# A nanobody against a Bacillales short chain dehydrogenase

The binder covered an exposed strand, a loop and the adjoining helix of a short chain dehydrogenase from Bacillales. Every structure and binding outcome described here was computed, not measured.

Target sequence: MDKSIHFEMVEIRPFMMGRDVVFLVTGGTAHIGASATAYVTNDQDVQVEVLALPGHREGPLAAELAETACRTLGRTVAVLAGIHLDQPSRQDIETVVAEAKRKMSQMLDQWNNGQK

Starting nanobody: QVQLQESGGGLVAAGGSLRLSCAASGNTDGIYKMGWYRQAPGKERELVASILSNGFANYADSVKGRFTISRDNAKNTVYLAMASLKPEDTAVYYCAALLLGSGGRIRVGSSSDYYWGQGTQVTVSS

Here is the predicted structure of the unmutated complex.
């Protein structure tokens, strides 16, 4: 019996709001843990507002994904992150975070090529 | 808390290169962004480059193509490779770190949430 006990699939789903985009980042028995909104305040600055719910660690991930997407797309980006793993190891958490970052990077590359 | 120690500054001829280092110590959990700012005499402190934990870098227009920021997460250290230096790059260079807590609301663009190093002088002579 050798299977991943606590592996959870990470999904990133984009929802357009005019020129702007909302990303839902989910994993495991997902529920909202953090939100981040990244936006341009002038031609050179991106600002990020982050709300992390108590006991949730998705704040830094949500902020990073929102800032990265905002700077890449040049649009306002909101990220809602909810990744809940039941009693995960540190490695499980690191794997899920790395997967979320990889999927966002891949999605942004496809966005620039005219794909989603 | 978090302490930042810069090194690598000095005097260099125009067209030359320098590499700045900044090591973070103390409670480094939650560092979201690290970067370099600089302040020339009589001017306000300005962003030079910043880097997120995922390696995403952002540069001021005045240094794009000449400066490269990088980080070594295992050492909690950020580097600024400066090439093609100009007299206009003369300034005190400050390392900065922005931390995010485990809960609450944080406005990432605010300078009040940054930790700062003591600064290292870079002087570019003609």
């Amino acid at each position: 019996m050798d299977k991943s006990i606590h592996f959870e699939m990470v999904e990133i789903r984009p929802f357009m709001m005019g020129r702007d985009v909302v990303f839902l980042v989910t994993g495991g028995t997902a529920h909202i843990g953090a939100s981040a909104t990244a936006y341009v305040t002038n031609d050179q600055d991106v600002q990020v507002e982050v709300l992390a719910l108590p006991g949730h660690r998705e704040g830094p991930l949500a902020a990073e994904l929102a800032e990265t997407a905002c700077r890449t797309l040049g649009r306002t980006v909101a990220v809602l992150a909810g990744i809940h793993l039941d009693q995960p190891s540190r490695q499980d958490i690191e794997t899920v975070v790395a997967e979320a970052k990889r999927k966002m990077s891949q999605m942004l590359d496809q966005w620039n090529n005219g794909q989603k | 808390q978090v302490q930042l120690q810069e090194s690598g500054g000095g005097l260099v001829a125009a067209g030359g290169s320098l590499r700045l280092s900044c090591a973070a110590s103390g409670n480094t959990d939650g560092i979201y962004k690290m970067g370099w700012y600089r302040q020339a005499p009589g001017k306000e402190r300005e962003l030079v480059a910043s880097i997120l934990s995922n390696g995403f870098a952002n540069y001021a227009d005045s240094v794009k193509g000449r400066f490269t920021i990088s980080r070594d997460n295992a050492k909690n250290t950020v580097y600024l490779a400066m090439a093609s230096l100009k007299p206009e790059d003369t300034a005190v260079y400050y390392c900065a770190a922005l931390l995010l807590g485990s809960g609450g609301r944080i406005r990432v663009g605010s300078s009040s949430d940054y930790y700062w190093g003591q600064g290292t002088q870079v002087t570019v002579s003609s």

Residues are numbered sequentially along each chain, without an antibody numbering scheme. A script chose each round's edits and applied them to the running best.

## The helix face and its flanks

Round 1 made S53->M, N58->I and R107->P. S53 and N58 had hydrogen-bonded to target E64 and R71 respectively, and R107 had formed a salt bridge with target E49. Together, the edits were predicted to worsen binding. The variant could not be placed reliably, but all three polar side chains were gone, and proline may have distorted CDR3.

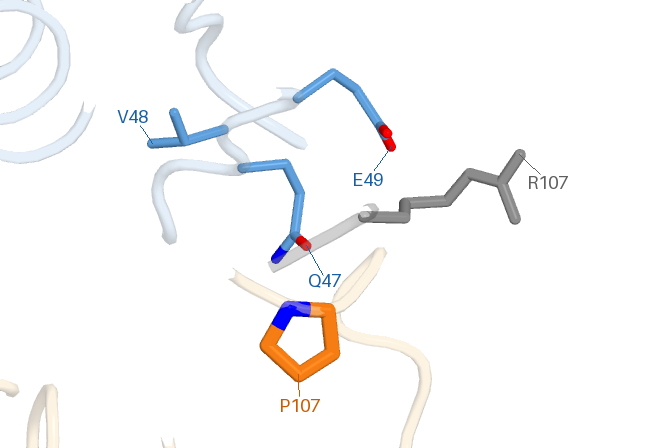
R107->P beside target Q47, V48 and E49, with the old side chain gray, the new one orange and target residues blue. Each close-up shows one of several predicted models, with close polar atoms joined by dashes; the discussion ignores those that don't recur across predictions.

Round 2 tried K33->I, at a lysine that paired with target E67 while lying near the like-charged target R71. The sequence containing it was predicted to bind more loosely. No dependable pose emerged; losing the salt bridge probably outweighed any relief from repulsion.

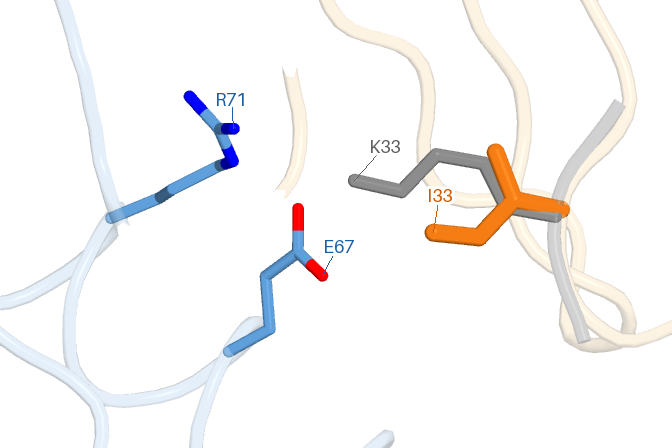
K33->I with target E67 and R71.

Round 3 combined N54->K, N58->D and R105->K. N54 had hydrogen-bonded to target E64 and T68, and N58 to target R71, while R105 had grazed target V50 and L51. Predicted affinity stood below that of the running best. The new charges looked complementary to the helix, but without a trustworthy pose the loss went unexplained.

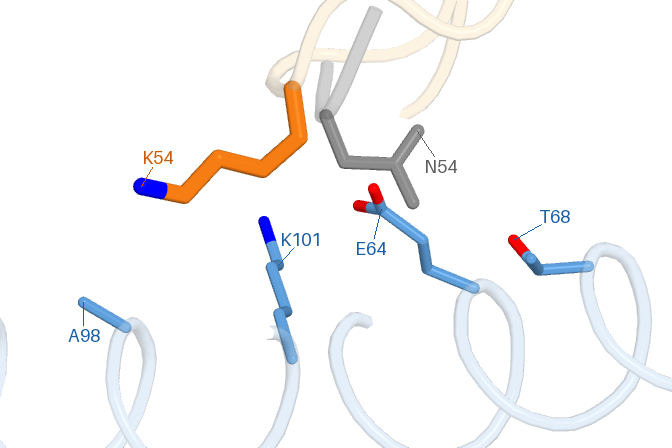
N54->K with target E64, T68 and K101.

Round 4 made N54->Y alone, replacing the amide that bridged target E64 and T68. Against the running best, the computed outcome was positive, and the edit was kept. The tyrosine lay against target P60, L61, E64, V97 and K101, with its backbone hydrogen-bonded to target E64 and K101. Burying more surface likely repaid the lost side-chain bonds.

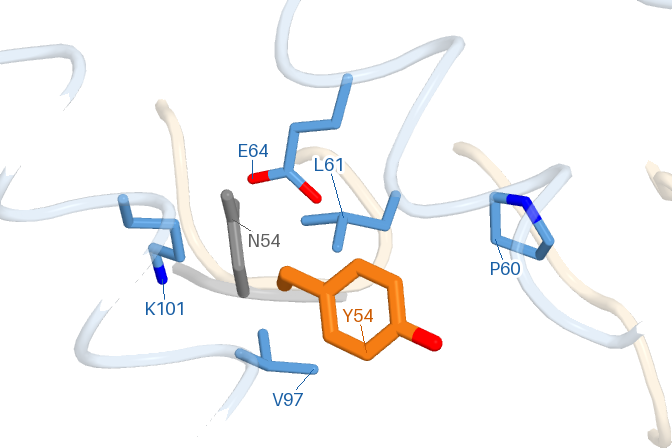
N54->Y with target P60, L61, E64, V97 and K101.

## The strand edge and the start of the helix

Round 5 tried V108->T. The valine had rested on target V48 and paired with its backbone. The edit was predicted to leave binding about the same and was not kept. Threonine preserved the pairing and added a hydrogen bond to that backbone, perhaps just offsetting the packing it lost.

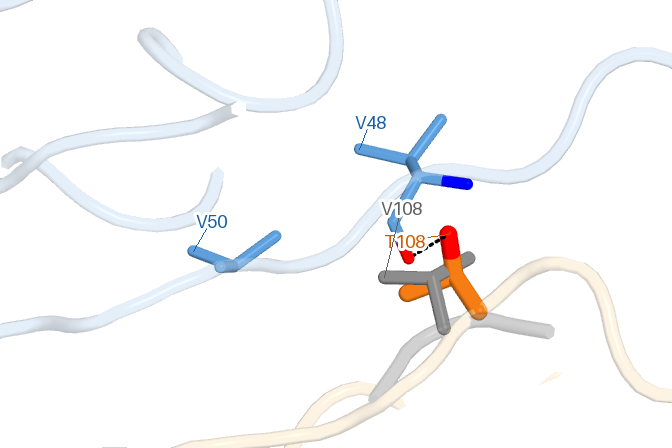
V108->T with target V48 and V50.

Round 6 joined the reversal Y54->N to L100->V and G104->E. Y54 had covered the patch around target L61, L100 had touched target V50 and P60, and G104 had paired with the backbone of target A52. This sequence bound more tightly in the prediction, and all three edits were carried forward.

N54 regained its bonds to target E64 and T68, V100 additionally reached target G59, and E104 kept the backbone pairing. Elsewhere, binder S53 gained a hydrogen bond to target K101 and binder S102 bonded to the backbone of target L53 and G55, while binder Y32 lost its bond to target A63. The interface may have settled into a better fit, though no single edit could be credited.

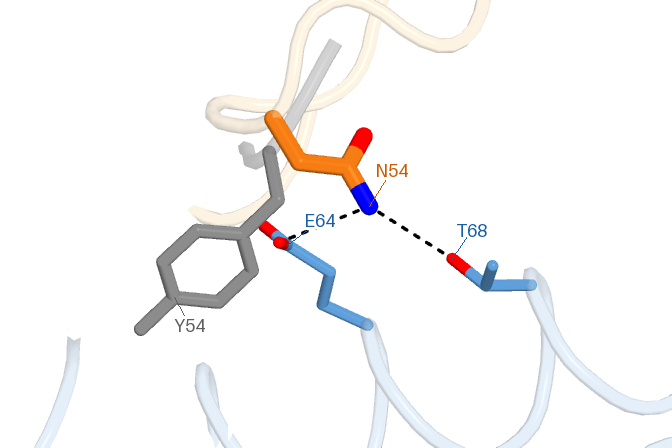
Y54->N with target E64 and T68.

Round 7 made Y32->I, L52->I and V100->L. Y32 had covered target P60, A63 and E64 and hydrogen-bonded to target E67. L52 had leaned on target E64 and E67, and V100 on target V50, G59 and P60. Modelled affinity fell far below that of the running best, with no reliable pose. Since leucine had been accommodated at position 100 before, the lost ring or the altered branching at 52 seemed likelier causes.

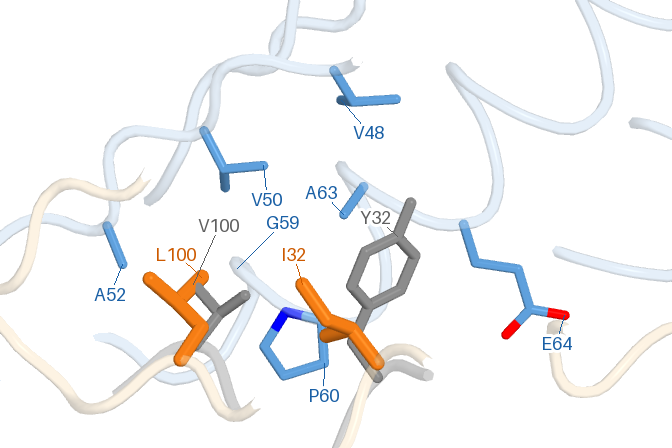
V100->L and Y32->I with target V50, G59, P60, A63 and E64.

Round 8 tested I106->V, at a residue paired backbone to backbone with target V50. The computed outcome was essentially flat, so isoleucine stayed. Valine made the same bond, suggesting that the extra methyl group mattered little.

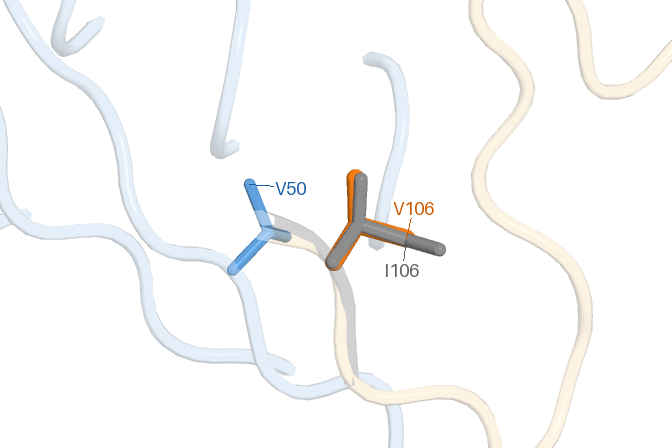
I106->V with target V50.

## Charged residues of the helix and strand

Round 9 brought together N54->V, R105->W and R107->T. N54 had bonded to target E64 and T68, R105 had brushed target V50 and L51, and R107 had formed a salt bridge with target E49. The set was predicted to worsen binding greatly. V54 touched target E64 and K101, and W105 and T107 both hydrogen-bonded to target E49. These contacts probably could not replace the salt bridge and the amide's bonds.

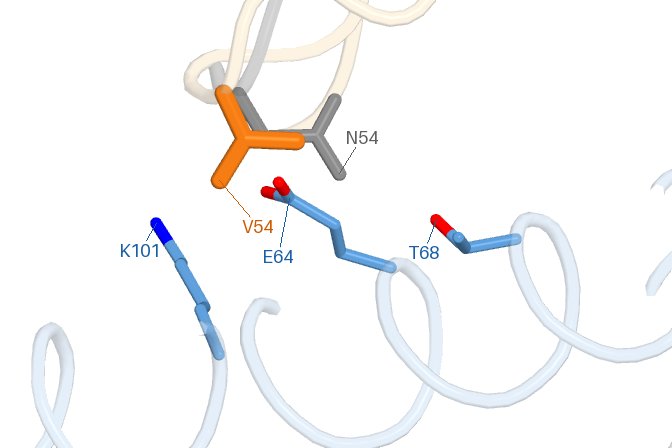
N54->V with target E64, T68 and K101.

Round 10 made K33->N, at the salt-bridge partner of target E67. The resulting sequence was expected to bind more loosely. Asparagine scarcely reached that glutamate, which, together with round 2, suggested a need for lysine's length and charge.

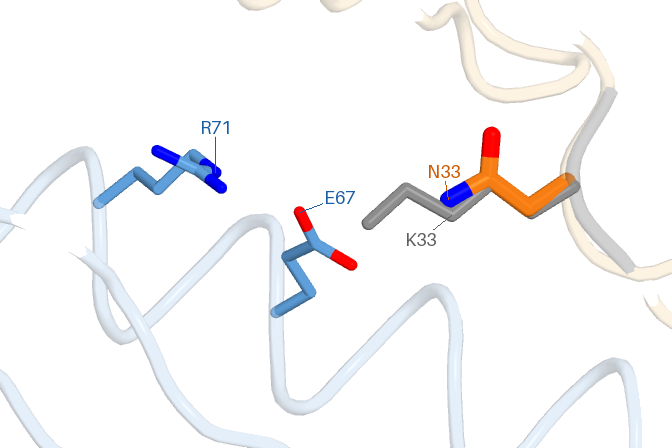
K33->N with target E67 and R71.

Round 11 tried F56->W, where the phenyl ring lay over target T68 and R71. Predicted affinity stood roughly level with that of the running best, and phenylalanine stayed. Tryptophan touched the same residues, so its larger ring apparently found little more to cover.

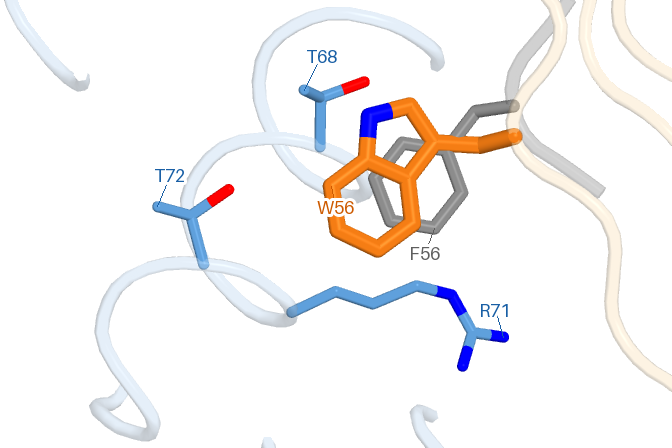
F56->W with target T68, R71 and T72.

## The strand and its neighbouring loop and helix

Round 12 combined L52->F, I106->V and V108->I. L52 had sat against target E64 and E67, while I106 and V108 had paired with target V50 and V48 respectively. The computed outcome was strongly negative, and the binder's placement was uncertain. Because I106->V alone had been neutral, crowding at 52 or 108 was the likelier cause.

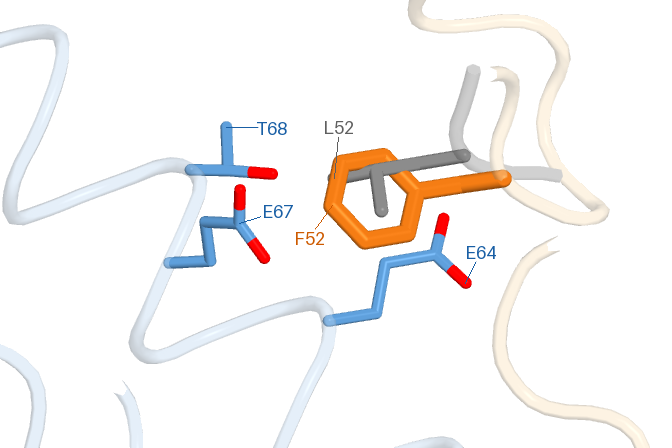
L52->F with target E64, E67 and T68.

Round 13 repeated V108->T, with the valine still paired with and resting on target V48. Here the edit was predicted to improve binding greatly, and it was kept. Threonine again held the pairing and added a bond to the backbone of target V48, but now retained the packing too. Binder S102 lost its bond to target L53. The round 6 edits may have positioned CDR3 so that both threonine's hydroxyl and its methyl could contribute.

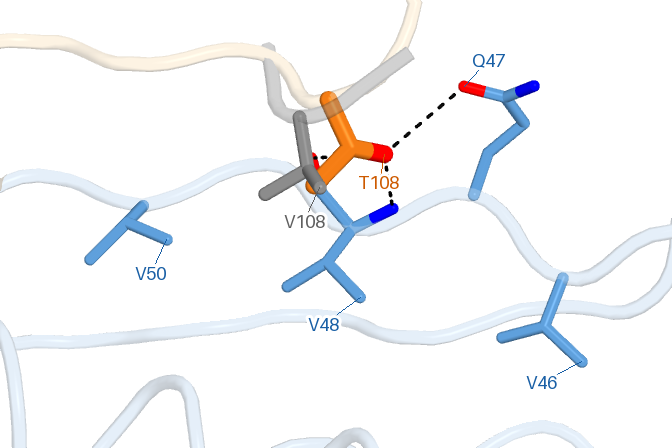
V108->T with target V46, Q47, V48 and V50.

Round 14 tested I106->F, where isoleucine had held target V50 through the backbone. The sequence containing it bound far more loosely in the prediction. Phenylalanine kept that bond and added packing against the same valine, so the contacts did not explain the drop.

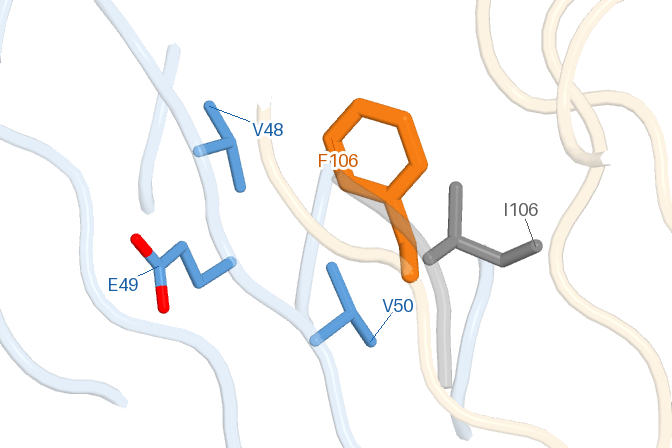
I106->F with target V48, E49 and V50.

Round 15 made G30->L, S102->P and G109->Y. G30 and G109 had only skimmed target P60 and Q47 respectively, and S102 had hydrogen-bonded to the backbone of target G55 and H56. Predicted affinity stood above that of the running best, and all three were kept. L30 made little contact, P102 nestled against target G55 and H56, and Y109 both touched and hydrogen-bonded to target Q47 and E49. Wider coverage of the strand or a stiffer CDR3 could have helped, but neither was tested alone.

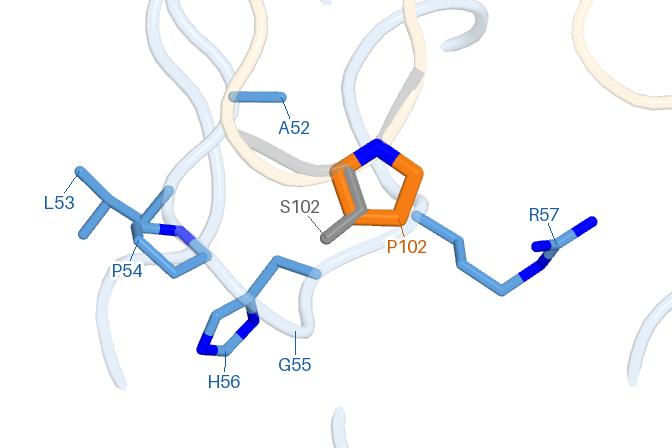
S102->P with target residues A52 through R57.

Round 16 made Y32->F, N54->Q and R107->G. Y32 had hydrogen-bonded to target E67, and N54 to target E64 and T68, while R107 by now simply lay against target E49. Against the running best, the computed outcome was strongly negative, with no credible pose. The missing hydroxyl, the longer amide and a more flexible CDR3 might each have contributed.

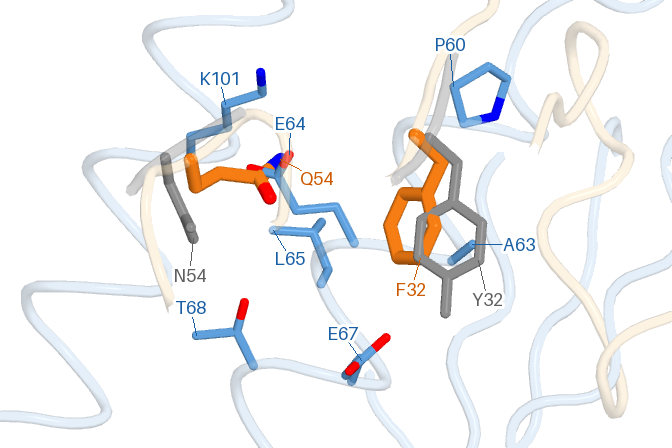
Y32->F and N54->Q with target P60, A63, E64, E67 and T68.

## The whole interface

The best design came from round 15 and was predicted to bind far better than the start. It carried G30->L, L100->V, S102->P, G104->E, V108->T and G109->Y.

Final nanobody: QVQLQESGGGLVAAGGSLRLSCAASGNTDLIYKMGWYRQAPGKERELVASILSNGFANYADSVKGRFTISRDNAKNTVYLAMASLKPEDTAVYYCAALLVGPGERIRTYSSSDYYWGQGTQVTVSS

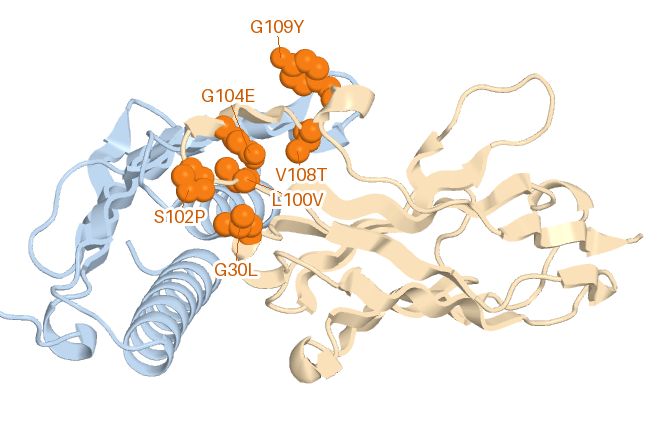
The final complex, with the target pale blue, the binder pale orange and side chains that differ from the start as orange spheres.

Along the strand, the predictions favored backbone pairing from binder positions 104, 106 and 108 to target A52, V50 and V48. Isoleucine or valine suited 106. Threonine at 108 gave the largest gain from a single edit, though only once the round 6 edits were present. Binder V100, P102 and Y109 extended the contact, but were favored only within groups of edits.

On the helix, the predictions favored keeping binder Y32 and K33 against target E67, L52 and S53 against target E64, and F56 and N58 against target R71, with tryptophan also tolerated at 56. Position 54 accepted either a hydrogen-bonding asparagine or a broadly packing tyrosine.

The clearest things to avoid were a shorter, neutral residue at 33 and phenylalanine at 106. Every variant that replaced binder Y32, L52 or R107 was also predicted to bind worse, although those edits were never isolated.